The target was dimethyladenosine transferase from Actinomycetota.

Target sequence: MTDTLTASASAVVDAPADEVFAYICRPTAHPAISGDGSVRGIVTGPEQLSGKGDRFGTRMKMYGLPYRITNTVVEFEPGKRIAWSHPGKHRWRWEVEALPDGRSTVTETFDMSPSPLKPALRLLGYPGAHQSNVERSVANVARHFAD

Starting binder sequence: MSEELREILEKAEKVAKEYGFPEPEEDNEVKLVKDNPDILVLGFVDKDGYTAFFLYDKKEKKVVPIFFGR

Here is the predicted structure of the unmutated complex.
Amino acid sequence: MTDTLTASASAVVDAPADEVFAYICRPTAHPAISGDGSVRGIVTGPEQLSGKGDRFGTRMKMYGLPYRITNTVVEFEPGKRIAWSHPGKHRWRWEVEALPDGRSTVTETFDMSPSPLKPALRLLGYPGAHQSNVERSVANVARHFAD
Amino acid sequence: MSEELREILEKAEKVAKEYGFPEPEEDNEVKLVKDNPDILVLGFVDKDGYTAFFLYDKKEKKVVPIFFGR
């Protein structure tokens, strides 16, 4: 689902919500989760993200060129929601909701509403260009728990 | 370095400093990532092999830092 400022996707995951949330909060899992393959590894940060203000540095690759960024956690609701801010101020938000049958729904949202760089992001086709990225990311989380 | 590329570099240095992003330098290797009628996307690769990416808006003649992976 895409609007003028966000791209979002959801999947059902065959695991309890607290396990799914803990997986997403482990920065070393991010390369496996990454829907566009851009996250290549972790440089710095805690083994587990646990609150607002936590920072983690990632090794990235795009267009065949390596780069690094540091993300900052800006939203955190234990077991339910985490979002981190990119240096450009767009956010990656994850939400996990328990289902009555013991499975979970996981949602990832790319949110560029906080970014001062929105005009440039629109020239690059965002948020829409991230729709397939978030779709693949939630599918990767679901796959991790299915296998 | 061409006059246009030097002008873009100067703008990139200013905007990177303003936003606290890695500043490109004149001796960085320049990679052309995208070039169409509306934009240029350039990567400035430092001596350690890490890239600072910038978008140049050809109509507005503005440079912004960009990061569009995660």

All structures and binding outcomes described here were computed, and none was measured.

## Aspartate at 51

The first variant put aspartate in place of Thr51, a binder strand residue that touched the target's Leu65 and hydrogen-bonded to the Pro66 backbone through both its main chain and its side chain. The mutation was predicted to be highly detrimental to binding. No reliable pose emerged, perhaps because a carboxylate cannot replace a hydroxyl as a hydrogen-bond donor.

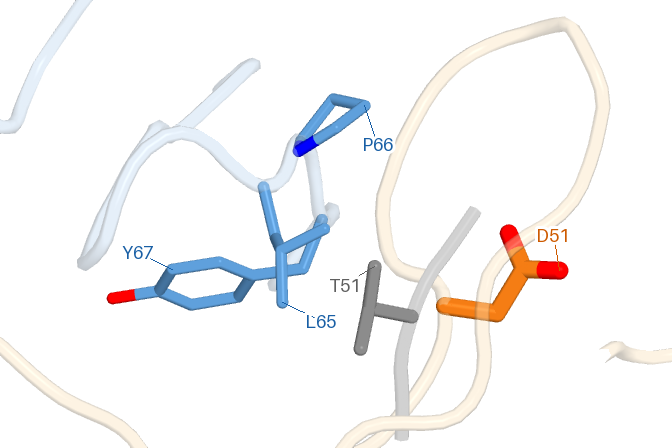
Aspartate in place of Thr51, overlaid on the parent's pose near the target's Leu65, Pro66 and Tyr67, with the old side chain gray, the new one orange and target residues blue. The close-ups each come from a single predicted structure, whose polar contacts are dashed; a bond that most other predictions lack is treated as absent in the text.

## Tryptophan at 50

The binder's neighboring Tyr50 lay against the target's Tyr67 and Arg68, hydrogen-bonding to the latter. Carrying tryptophan in place of Tyr50, the binder was about unchanged in predicted binding, so the parent stayed. The larger ring also reached Arg59 and Pro66 but lost the hydrogen bond, plausibly an even trade.

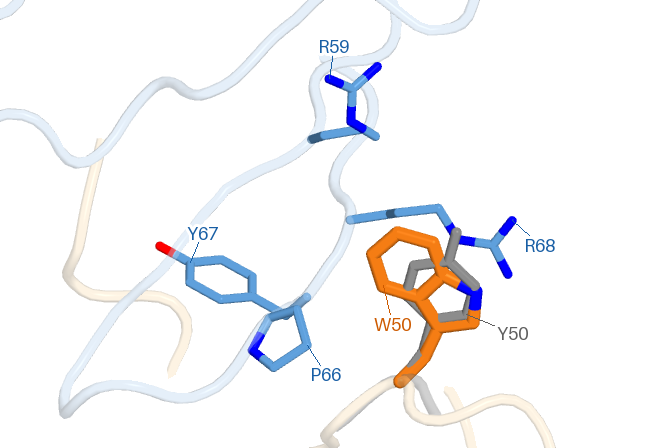
Tryptophan in place of Tyr50, with the target's Arg59, Pro66, Tyr67 and Arg68.

## Valine at 53, alanine at 69

This variant had valine in place of Phe53 and alanine in place of Gly69. The strand residue Phe53 had contacted the target's Met62, Leu65 and Tyr67, while Gly69, in a loop, had brushed several target residues, including Asp36 and Trp92. The pair left a much weaker binder in the model, with no dependable placement. Lost ring contacts or crowding at the glycine could each have been responsible.

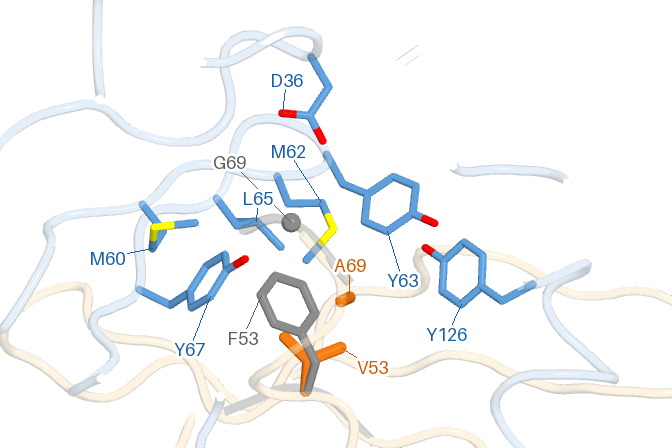
Valine in place of Phe53 and alanine in place of Gly69, overlaid on the parent's pose near target residues including Asp36, Met62, Leu65 and Tyr67.

## Tryptophan at 19

Next came tryptophan in place of Tyr19, which sat in the binder's first helix against the target's Pro116 and Leu117. By prediction, this variant might well bind more tightly than the parent, and it became the new parent. Trp19 itself only grazed the target's Pro87. Elsewhere, the binder's Phe67 reached Gly88 and its Arg70 gained a backbone hydrogen bond to His86, while some other contacts disappeared. The benefit may therefore have come from a shift in overall fit.

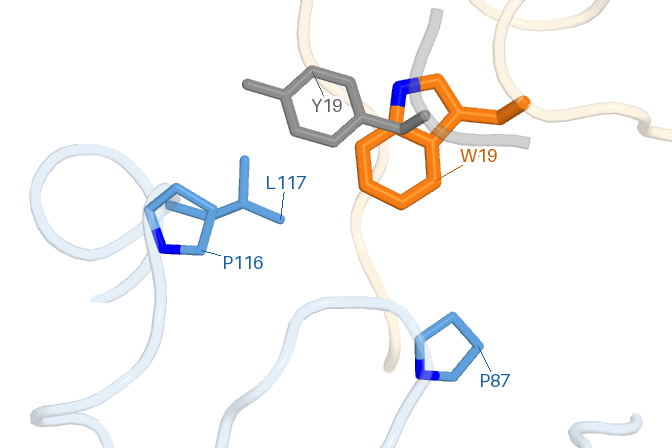
Tryptophan in place of Tyr19, with the target's Pro87, Pro116 and Leu117.

## Glutamate at 51

The binder's Thr51 still touched the target's Leu65 and bonded to the Pro66 backbone. With glutamate in place of Thr51, predicted affinity was far lower, and the model could not settle on a pose. Like aspartate, glutamate probably put a charge where a small hydrogen-bond donor was needed.

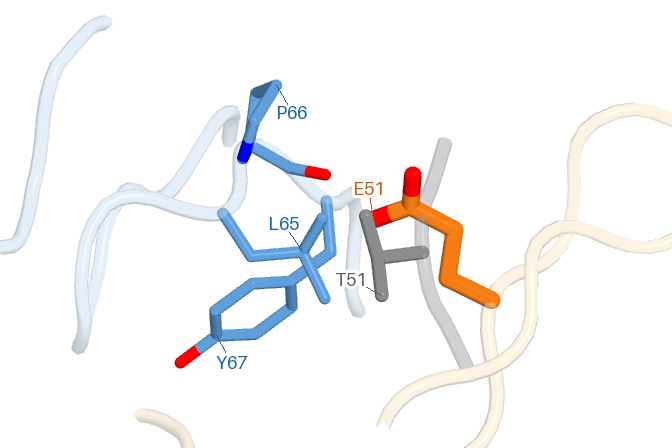
Glutamate in place of Thr51, with the target's Leu65, Pro66 and Tyr67.

## Alanine at 34, arginine at 68

The binder's Lys34 had just skimmed the target's Tyr63, whereas its loop residue Phe68 rested against Met62, Tyr63 and Leu124 and made a backbone hydrogen bond to Tyr67. With alanine in place of Lys34 and arginine in place of Phe68, it ended up a much weaker binder in the prediction. Its placement was uncertain. A charge in that hydrophobic patch was a plausible cause, although the two mutations were not tested separately.

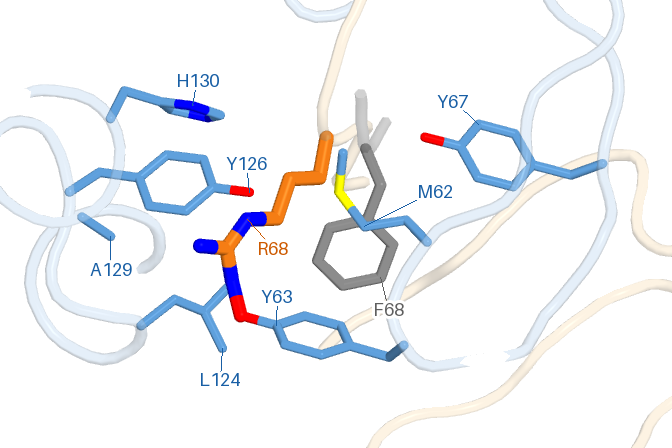
Arginine in place of Phe68, with target residues including Met62, Tyr63, Tyr67 and Leu124.

## Tryptophan at 49

The binder's Gly49, on the same strand as Thr51, made only glancing contact with the target's Pro66. Tryptophan in place of Gly49 was predicted to be detrimental to binding. The new ring met Pro66 and Arg68, but the binder's Tyr50 shifted from Tyr67 and Arg68 to Leu65, which Thr51 no longer touched. The added bulk seemed to push the strand out of its earlier alignment.

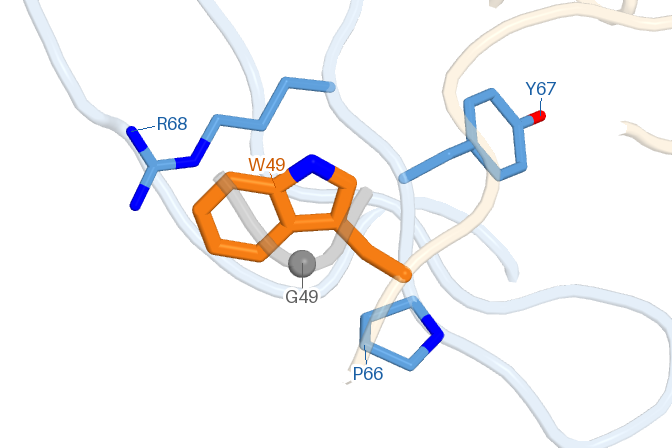
Tryptophan in place of Gly49, with the target's Pro66, Tyr67 and Arg68.

## Valine at 51

Valine in place of Thr51 kept the branched shape that fitted beside the target's Leu65 but removed the hydroxyl that bonded to the Pro66 backbone. The binder was severely impaired in modelled binding. Val51 held no consistent target contact, and the binder's Lys31 also let go of Leu65. Since valine is uncharged and about threonine's size, this suggested that the hydroxyl itself mattered.

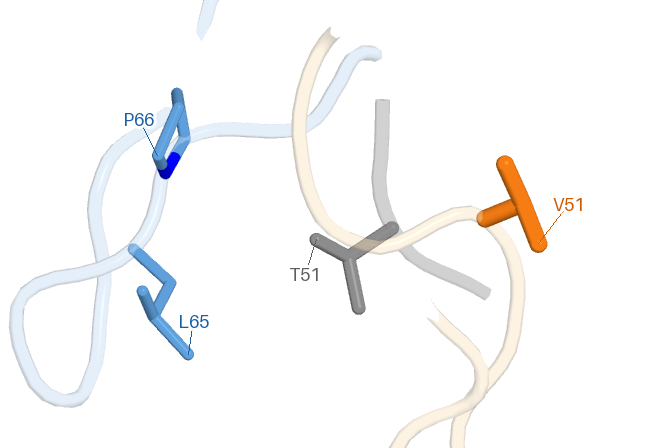
Valine in place of Thr51, with the target's Leu65 and Pro66.

## Tyrosine at 53

In the parent, Phe53 lay against the target's Leu65 and Tyr67. Tyrosine in place of Phe53 left a far weaker predicted binder. Tyr53 kept both contacts and added hydrogen bonds to the backbone of the target's Met62 and Leu65, so the contacts did not explain the loss. Burying the hydroxyl may have cost more than those bonds repaid.

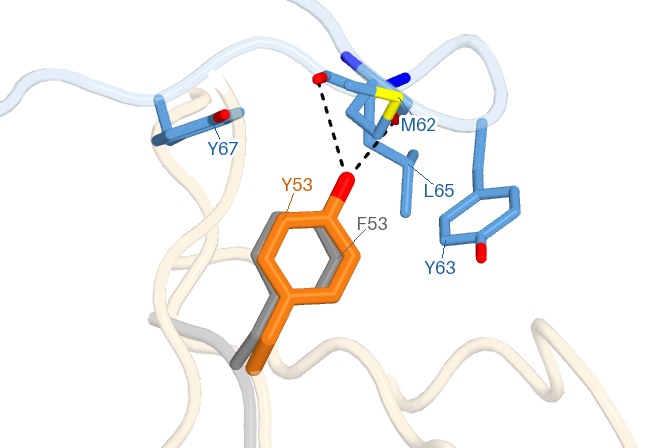
Tyrosine in place of Phe53, with the target's Met62, Tyr63, Leu65 and Tyr67.

## Serine at 25

This variant placed serine in place of Glu25, a binder loop residue with no lasting target contact. The model indicated that it might well bind more tightly than the parent, and it was carried forward alongside Trp19. Ser25 also stayed clear of the target, so the contacts offered no explanation.

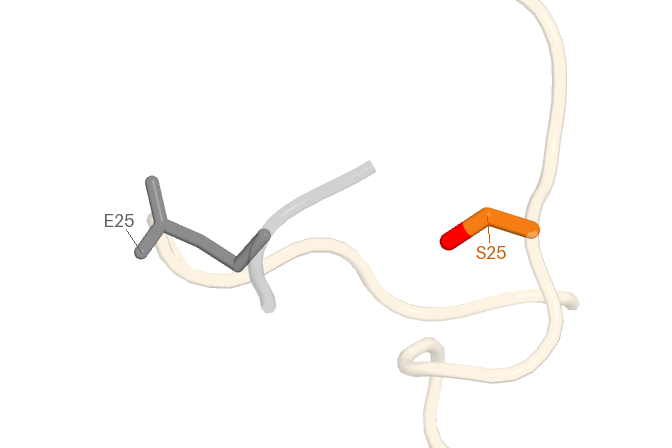
Serine in place of Glu25, with the old binder overlaid on the new pose and no target residue near enough to draw.

## Lysine at 67

The binder's loop residue Phe67 sat against the target's Pro87 and Gly88. With lysine in place of Phe67, computed affinity was much lower. Lys67 instead touched the target's Ile69 and hydrogen-bonded to the Arg68 backbone, while the binder's Trp19 and Arg70 both lost contacts. A flexible, charged chain was probably a poor substitute for a flat ring on this surface.

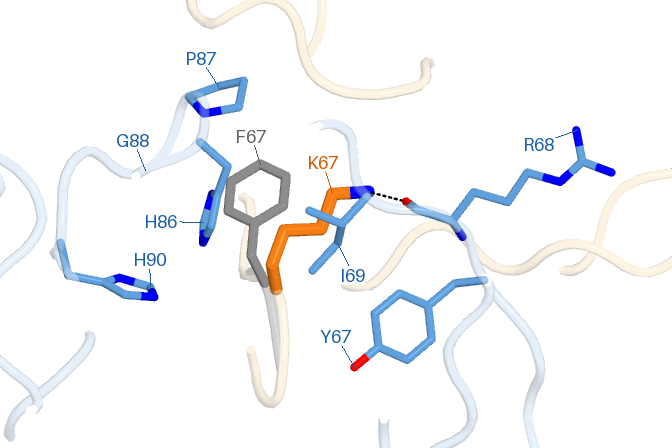
Lysine in place of Phe67, with target residues including Arg68, Ile69, Pro87 and Gly88.

## Serine at 33

Val33, on the binder's first strand, touched the target's Tyr63. With serine in place of Val33, the design ended up a much weaker predicted binder. Ser33 made no persistent contact, and the binder's Trp19 and Phe21 lost contacts too. The small polar side chain likely offered too little surface to the tyrosine ring, letting the binder shift.

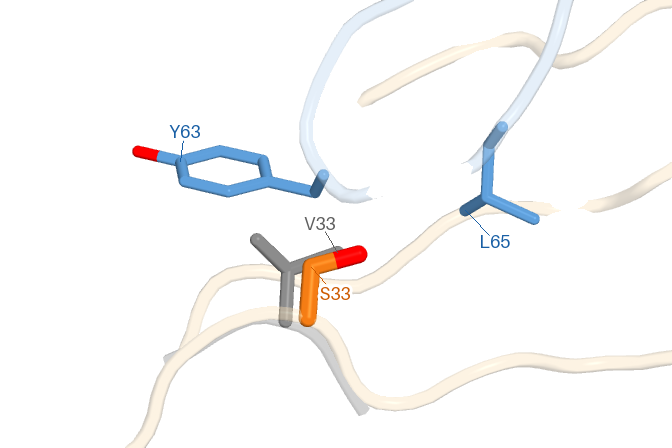
Serine in place of Val33, with the target's Tyr63 and Leu65.

## Asparagine at 51 and 55

Here the binder had asparagine in place of both Thr51, the partner of the target's Leu65 and Pro66, and Leu55, which lay against Ala120 and Leu124 on a target helix. Together these mutations were predicted to be highly detrimental, and no trustworthy pose resulted. Losing threonine had been costly before, but an amide facing a nonpolar helix could also have contributed.

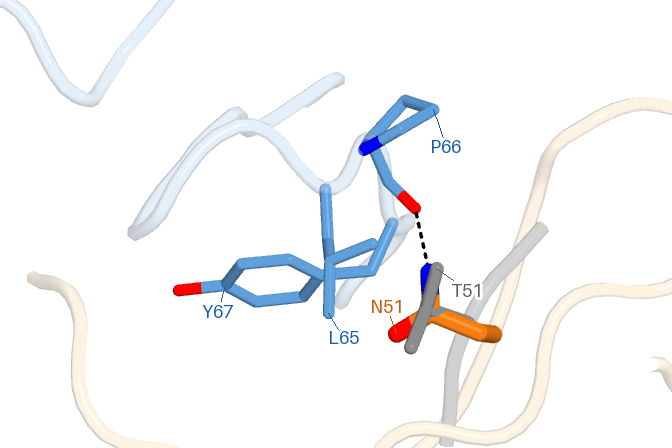
Asparagine in place of Thr51, with the target's Leu65, Pro66 and Tyr67.

## Threonine at 57

Farther along that binder strand, Asp57 contacted the target's Leu123. Carrying threonine in place of Asp57, the binder was impaired in predicted binding. Thr57 hardly reached Leu123, and although the binder's Leu55 picked up that contact, its Phe21 lost Pro87. These small changes gave no clear reason for the decline.

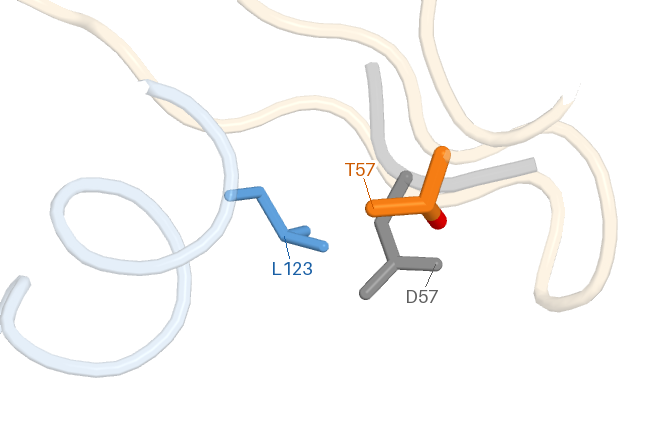
Threonine in place of Asp57, with the target's Leu123.

## Lysine at 68

Lysine in place of Phe68 removed the binder ring that met the target's Met62, Tyr63 and Leu124. It left a weaker binder in the model. Lys68 formed a salt bridge with the target's Asp36, touched Ser38 and Met62, and kept the backbone bond to Tyr67, but it gave up Tyr63 and Leu124. The ion pair apparently did not make up for the hydrophobic contact, consistent with the earlier variant containing arginine here.

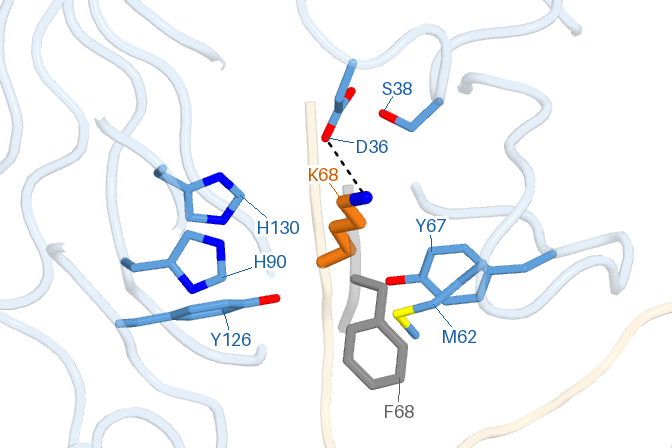
Lysine in place of Phe68, with target residues including Asp36, Ser38, Met62 and Tyr67.

## Tryptophan at 50, histidine at 70

This variant combined tryptophan in place of Tyr50 with histidine in place of Arg70. Tyr50 had touched the target's Pro66, Tyr67 and Arg68. Arg70, the binder's last residue, had contacted Ser34, Val39 and Trp92, formed a salt bridge with Glu108, and hydrogen-bonded to Ser38, His86, Asn133 and Ser137. The prediction was that this variant might well bind more tightly than the parent, and both mutations were kept.

Trp50 again reached the target's Arg59. His70 hydrogen-bonded to Glu108, Asn133 and the Gly35 backbone, and its own main chain bonded to Asp36, Ser38, His86 and Trp92. The compact ring may have seated the chain end better in this polar pocket. Trp50 alone had been neutral on an earlier parent, which pointed toward histidine, but His70 was never tested alone.

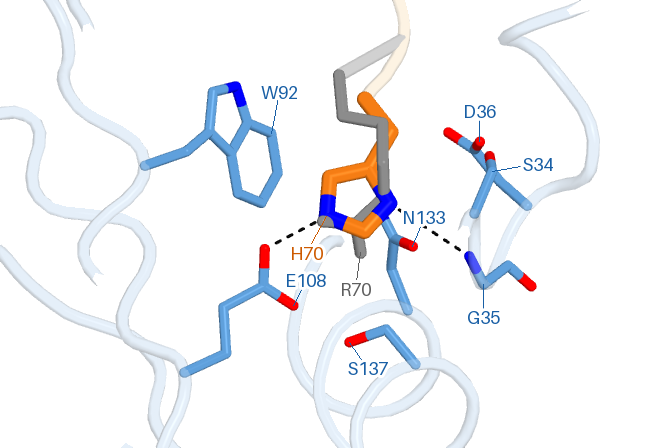
Histidine in place of Arg70, with target residues including Ser34, Gly35, Trp92, Glu108 and Asn133.

## What the predictions favored

The best design carried Trp19, Ser25, Trp50 and His70. It was predicted to bind far better than the starting binder, with a confidently modelled interface.

Final binder sequence: MSEELREILEKAEKVAKEWGFPEPSEDNEVKLVKDNPDILVLGFVDKDGWTAFFLYDKKEKKVVPIFFGH

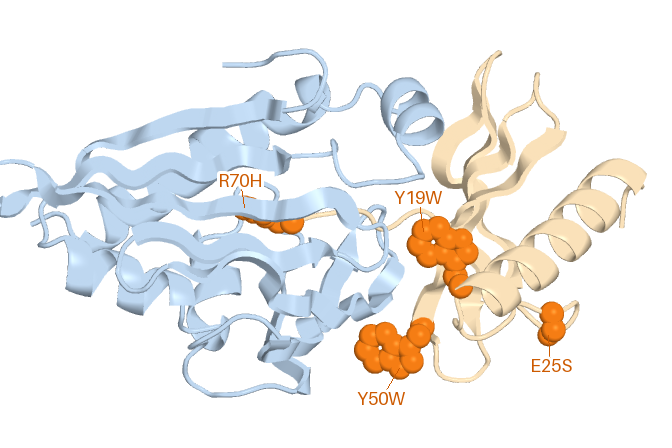
The final complex, with the target pale blue, the binder pale orange and side chains that differ from the start as orange spheres.

The predictions favored threonine at binder position 51, pairing with the target's Pro66 backbone, with a small residue at 49 and either tyrosine or tryptophan at 50. They favored nonpolar side chains around the target's Tyr63, Leu65, Tyr67 and Leu124, supplied by Val33, Phe53 and Phe68, with Leu55 less directly tested. Phe67 and Trp19 suited the surface around the target's Pro87, Gly88 and Pro116, while the pocket at Glu108 and Asn133 accepted a hydrogen-bonding residue such as His70. Serine at 25 and aspartate at 57 were preferred for unclear reasons.

The changes to avoid, by these predictions, were replacing Thr51, adding bulk at 49, and putting polar or charged groups at 33, 53, 67 or 68, even where they formed a new hydrogen bond or salt bridge.